The target was a CHY-type domain-containing protein.

Target sequence: MNEIYGETVDNESRCVHWHSPLDVIALKFRCCQRFYACYSCHELTGHTPQRYRLPSQEKVVMCGVCRTPMTFDQYAQLSCPNCSALFNPGCKIHYDMYFQMPN

Starting nanobody, numbered sequentially along the chain: QVQLQESGGGLVQAGGSLRLSCAASEHLFGEYFAGWFRQAPGKEREFVAAIWVIIGYTYYADSVKGRFTISRDNAKRTQYLQMSSLKPEDTAVYYCAAAAPTSEDDKNQVELYWGQGTQVTVSS

Modelled complex:
């Protein structure tokens, strides 16, 4: 089962920074290849995060409800392709720090 | 309380075009997301198109790519869905959505606002 790192407050990836009902995703960080509940949870490690490009085939988002990894384009539909859990599109803020935009 | 209001729906012949508009009743401080979803009778709501505002990333469902275009007018607090080459399968209630912080002071509390829906009916 894929683990979720960070200061989580439940088993569905809600954390001390993001814990609204739909804040159930985790983010993969390239530096350590781990899923953290949010960008801020990863910042606590002191790692220097490396960005992912968009579009990407890499599964950088994970559903916290069923632990299924997915691509950002799959996440962008705001529901899990496996369990249909709904996602908050604004959750885990810092998209501009997490992604390297194509121009 | 912020409300989203769609307009521009109606009855149109297959192959026709419609432009949907969605206006916010008040400011959405720090808007992250602008999008359109649709729901046909007896089906789950499905994603149509969105703009992730902060990164400028636009994404379309495969079923509408090349036929629909999403856009925003920031000055008017309005988002649009231009629909072309409409098919009977596009018949649905269309909902706009937007996401923004619930207050300027608590940016980690984000609300996803939904419109009331506008009917689009495409006849064969």
């Amino acid at each position: 089962m894929n683990e979720i790192y960070g200061e989580t407050v439940d088993n569905e990836s809600r954390c001390v920074h993001w814990h609204s009902p739909l804040d159930v995703i985790a983010l993969k960080f390239r530096c350590c290849q781990r899923f953290y509940a949010c960008y801020s949870c990863h910042e606590l490690t002191g790692h220097t995060p490396q960005r992912y490009r968009l579009p990407s085939q890499e599964k950088v988002v994970m559903c916290g409800v069923c632990r299924t990894p997915m691509t950002f384009d799959q996440y962008a539909q705001l529901s899990c392709p496996n369990c249909s859990a709904l996602f908050n599109p604004g959750c885990k803020i810092h998209y501009d720090m997490y992604f390297q935009m194509p121009n | 309380q912020v409300q989203l209001q769609e307009s521009g729906g109606g009855l149109v012949q297959a192959g026709g075009s419609l432009r949907l508009s969605c206006a916010a009743s008040e400011h959405l401080f720090g808007e992250y997301f602008a999008g359109w979803f649709r729901q046909a009778p007896g089906k789950e709501r499905e994603f149509v198109a969105a703009i992730w505002v902060i990164i400028g990333y636009t994404y379309y469902a495969d079923s509408v790519k090349g036929r629909f275009t999403i856009s925003r007018d920031n000055a008017k607090r309005t988002q649009y869905l231009q629909m072309s080459s409409l098919k009977p399968e596009d018949t649905a209630v269309y909902y706009c959505a937007a996401a923004a912080p619930t207050s300027e002071d608590d940016k980690n509390q984000v609300e996803l606002y939904w419109g009331q829906g506008t009917q689009v009916t495409v006849s064969s």

All structures and binding changes described here were computational predictions, not laboratory measurements.

The first trial made the substitution Q109E in the binder's CDR3, where Gln109 hydrogen-bonded to target Ser20. The change was predicted to be neutral, and the starting design remained the incumbent. Glu109 held no consistent target contact, while binder Ile55 gained contact with target Phe99 and binder Tyr57 with target Asp73. The bond to Ser20 appeared dispensable.

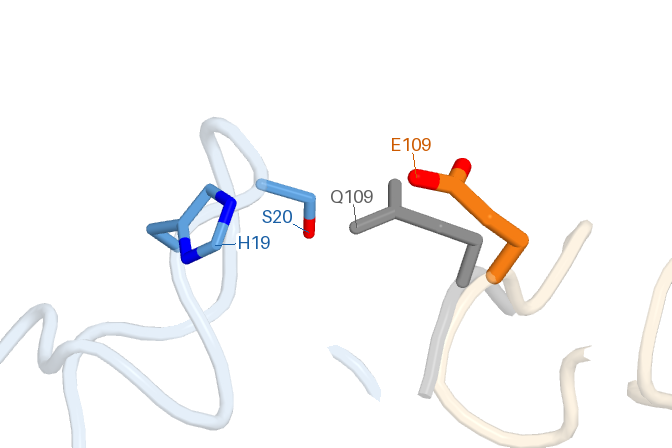
Q109E near target His19 and Ser20, with the old side chain in gray, the new one in orange and target residues in blue. Throughout, dashed lines are the polar contacts of just the one model drawn; a bond that most other predictions lack is treated as absent in the text.

A99L enlarged a CDR3 alanine that rested against target Pro89. It was computed to be unfavorable and was dropped. The complex could not be modelled reliably, but leucine may have been too bulky for this spot.

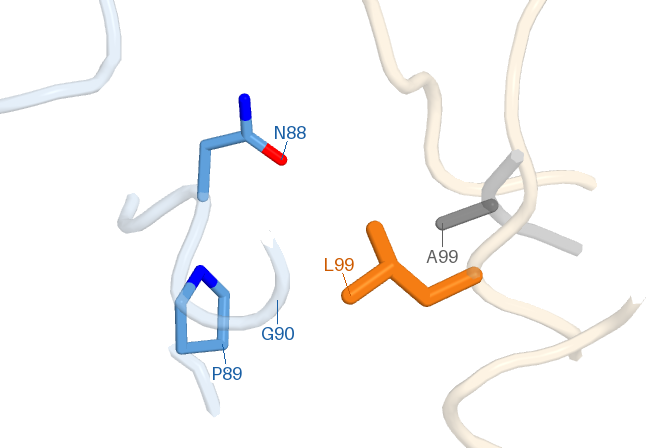
A99L beside target Asn88, Pro89 and Gly90.

A99F put an aromatic ring in place of the same alanine next to target Pro89. The predicted effect was negative, and Ala99 stayed. Again no dependable binding geometry emerged. Both results suggested that the target loop left little room here.

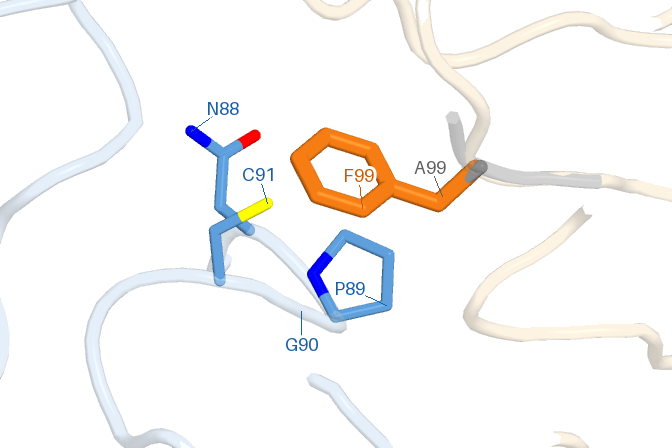
A99F beside target Asn88, Pro89, Gly90 and Cys91.

In CDR1, Y32W replaced a tyrosine lying against target Gly90. This substitution was predicted to be harmless but brought no gain, so it was not kept. Trp32 contacted target Cys91 instead, and binder Tyr59 picked up target Gln77. The larger ring apparently traded one loop contact for a comparable one.

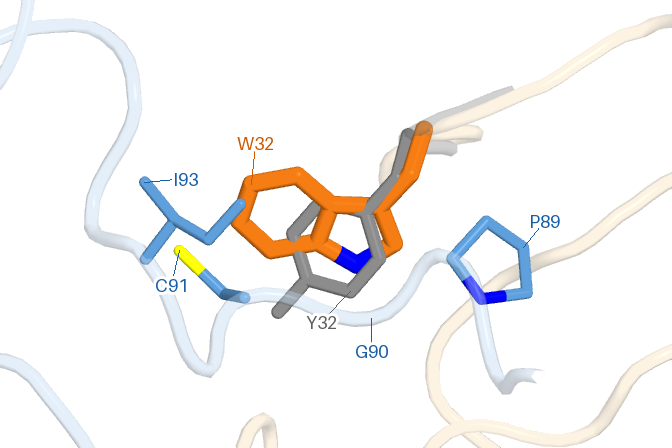
Y32W with target Pro89, Gly90, Cys91 and Ile93.

Y32F removed only the hydroxyl from that tyrosine beside target Gly90. It was predicted to weaken binding and was discarded, and the binder's placement became uncertain. Tyrosine and tryptophan both carry a polar group that phenylalanine lacks, which may have mattered, although the contacts showed no hydrogen bond to account for the difference.

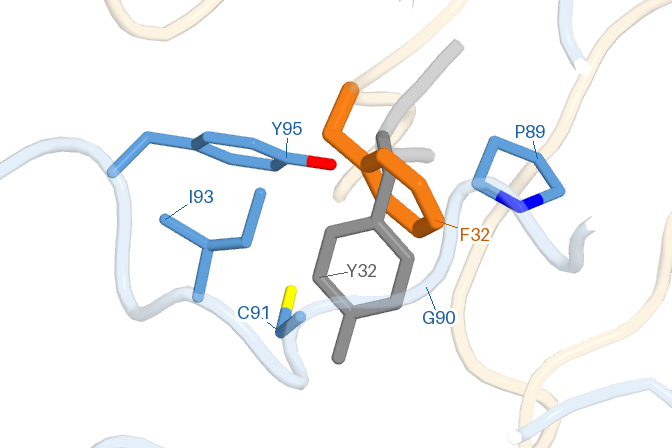
Y32F with target Pro89, Gly90, Cys91, Ile93 and Tyr95.

The next trial, Y59W, altered a CDR2 tyrosine that leaned on target Asp73. The substitution was predicted to be deleterious, and Tyr59 was retained. No reliable complex was obtained. The bulkier indole may have fitted poorly against this polar part of the target helix.

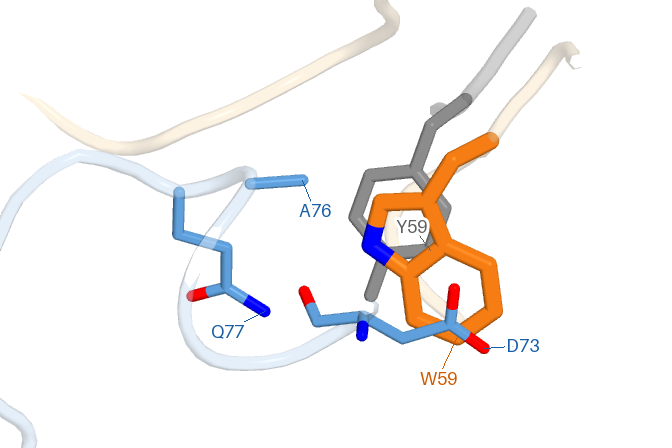
Y59W near target Asp73, Ala76 and Gln77.

K107R exchanged one positive side chain for another in CDR3, where Lys107 only grazed target Trp18. The predicted effect was negligible, and the incumbent stood. Arg107 made equally marginal contact, consistent with a position on the fringe of the interface.

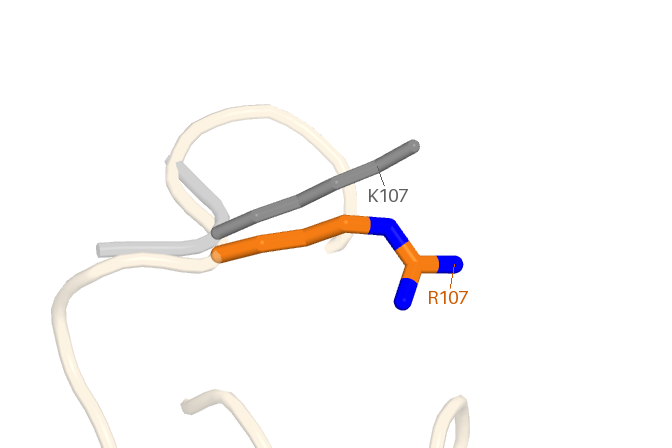
K107R, with no target residue close enough to be drawn.

K107L removed the charge from the same lysine at the edge of target Trp18. It was predicted to be neutral and was not adopted. Leu107 scarcely reached the tryptophan, while binder Tyr32 added a contact with target Pro89. Neither charge nor hydrophobicity seemed to matter much at position 107.

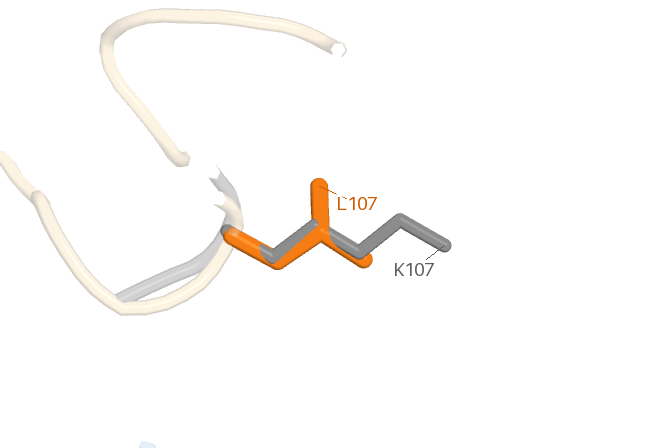
K107L, with no target residue near enough to be shown.

F33I substituted a branched aliphatic side chain for the CDR1 ring that sat against target Leu78 and Pro89. It was computed to be strongly unfavorable and was rejected. The resulting complex was too uncertain to interpret, but the shorter isoleucine probably could not span these hydrophobic residues as a flat ring did.

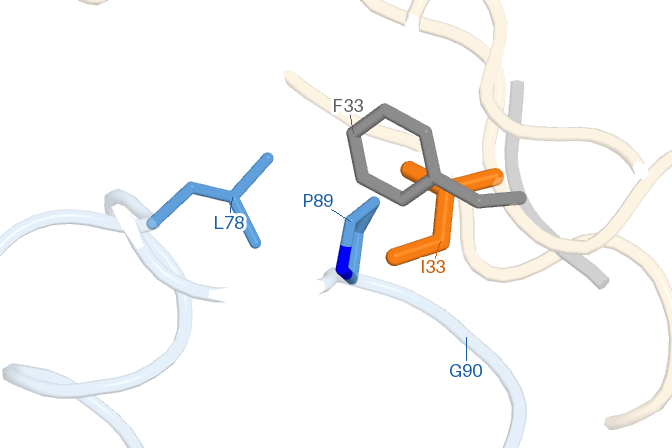
F33I with target Leu78, Pro89 and Gly90.

I54N introduced a polar amide in CDR2, where Ile54 touched target Asp96. The change was predicted to be neutral, leaving the incumbent in place. Asn54 contacted the neighboring target Tyr95 instead, suggesting that this position did not depend on a hydrophobic side chain.

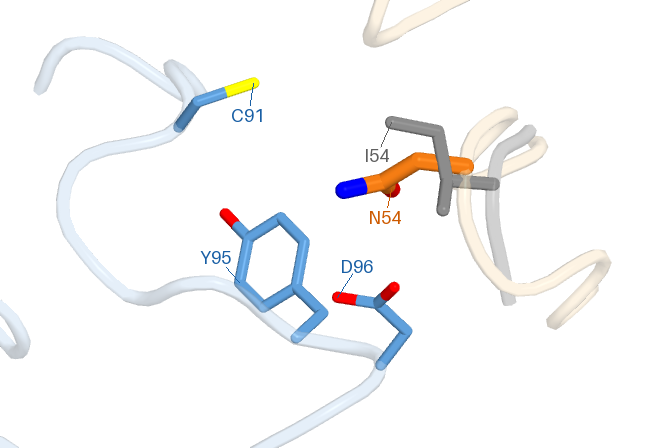
I54N near target Cys91, Tyr95 and Asp96.

F33Y added a hydroxyl to the CDR1 ring bridging target Leu78 and Pro89. It was predicted to strengthen binding substantially, and this design became the incumbent. Tyr33 preserved the ring's contacts, reached target Ala76 and hydrogen-bonded to its backbone. Binder Phe47 also gained contact with Ala76, and binder Tyr57 with target Asp73. The hydroxyl likely satisfied a backbone polar group while the ring still covered the hydrophobic patch.

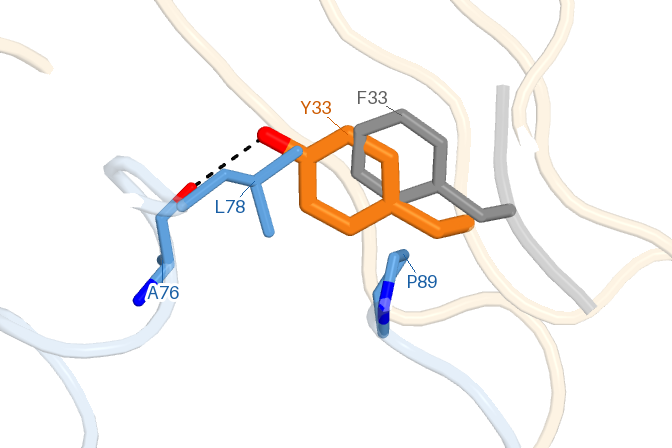
F33Y with target Ala76, Leu78 and Pro89.

On the Tyr33 background, V110D placed a charge in CDR3. Val110 nestled against target Trp18, Asn88 and Gly90, and its backbone hydrogen-bonded to Asn88. The predicted effect was strongly negative, so the valine stayed. The binder could no longer be placed with confidence, plausibly because burying a carboxylate beside the tryptophan was costly.

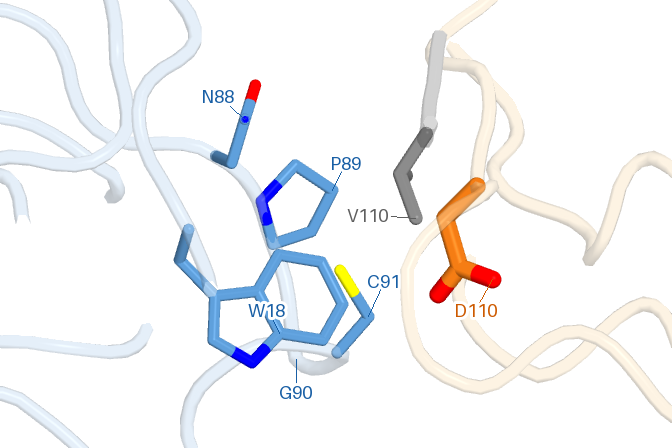
V110D among target Trp18, Asn88, Pro89, Gly90 and Cys91.

V110L lengthened the same valine amid target Trp18, Asn88 and Gly90 while keeping it hydrophobic. This was predicted to be harmful and was set aside. Leu110 still touched Trp18 and Gly90 and reached target Cys91, but lost Asn88, including the backbone hydrogen bond. Binder Ile54 also lost target Asp96. The site appeared to require compactness as well as nonpolar character.

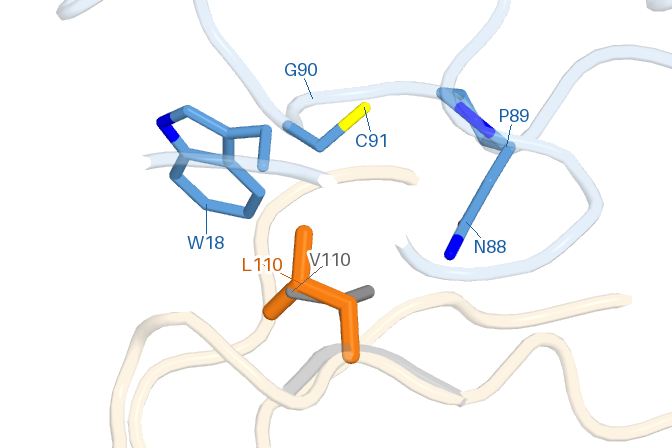
V110L among target Trp18, Asn88, Pro89, Gly90 and Cys91.

Y57M replaced a CDR2 tyrosine that contacted target Leu54, Pro55, Phe72 and Asp73 and hydrogen-bonded to the aspartate. It was predicted to weaken binding markedly and was not carried forward. Met57 retained only Leu54. Binder Tyr33 lost its contact and hydrogen bond with target Ala76, and binder Phe37 lost target Gln77. Binder Trp52 gained a bond to the Ala76 backbone and contact with target Leu78, and binder Ile55 reached Phe72, but these evidently did not compensate. Methionine probably could not replace either the broad ring or its hydroxyl.

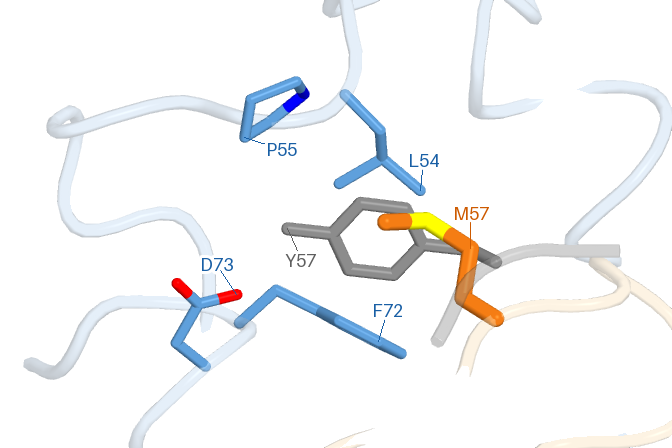
Y57M with target Leu54, Pro55, Phe72 and Asp73.

I55R introduced a long, charged side chain in CDR2, where Ile55 lay against target Tyr95, Asp96 and Met101. The substitution was computed to be unfavorable, and Ile55 was kept. The binder adopted a different orientation, in which Arg55 had no stable partner. Nonpolar contact with Tyr95 and Met101 was likely worth more than a possible salt bridge to Asp96.

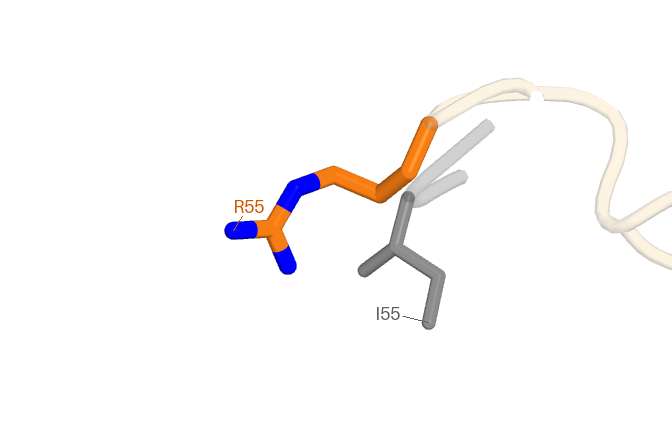
I55R, with the old binder superimposed on the new pose and no target residue close enough to be drawn.

W52F shrank the CDR2 aromatic residue surrounded by target Phe72, Tyr75, Ala76, Pro89 and Tyr95. It was predicted to be beneficial, and the design became the incumbent. Phe52 kept these contacts except Pro89. Binder Tyr33 no longer pressed against Ala76, nor binder Tyr57 against target Asp73, although both hydrogen bonds persisted. The smaller ring may have fitted the hydrophobic pocket more easily, but the contacts alone did not explain the gain.

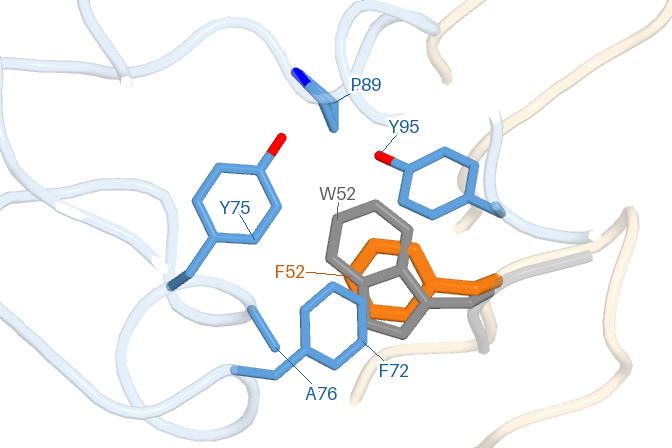
W52F with target Phe72, Tyr75, Ala76, Pro89 and Tyr95.

The best design overall carried F33Y/W52F. Its interface was modelled with confidence, and it was predicted to bind far more strongly than the starting nanobody.

Final sequence: QVQLQESGGGLVQAGGSLRLSCAASEHLFGEYYAGWFRQAPGKEREFVAAIFVIIGYTYYADSVKGRFTISRDNAKRTQYLQMSSLKPEDTAVYYCAAAAPTSEDDKNQVELYWGQGTQVTVSS

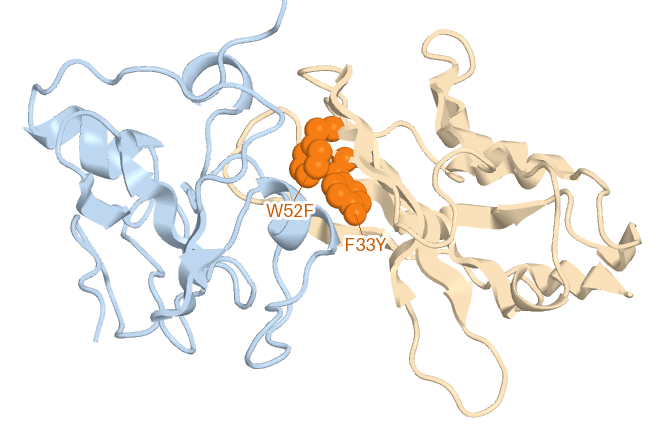
The final complex, with the target in pale blue, the binder in pale orange and the F33Y/W52F side chains as orange spheres.

Overall, the predictions favored aromatic side chains on and around the target helix spanning Phe72 to Gln77. Binder position 33 did best with tyrosine, covering target Leu78 and Pro89 while bonding to the Ala76 backbone. Position 52 preferred phenylalanine to tryptophan against target Phe72, Tyr75 and Tyr95. Position 57 called for tyrosine, with its ring against target Leu54, Pro55 and Phe72 and a hydrogen bond to Asp73. Compact nonpolar binder residues were favored elsewhere: Ala99 at target Pro89, Val110 between target Trp18 and Asn88, and Ile55 against target Tyr95 and Met101.

Binder positions 54, 107 and 109 tolerated the substitutions tried, and position 32 accepted tyrosine or tryptophan. The predictions argued against extra bulk at binder positions 59, 99 and 110, arginine at 55, aspartate at 110, phenylalanine at 32, and loss of the aromatic ring at 33 or 57.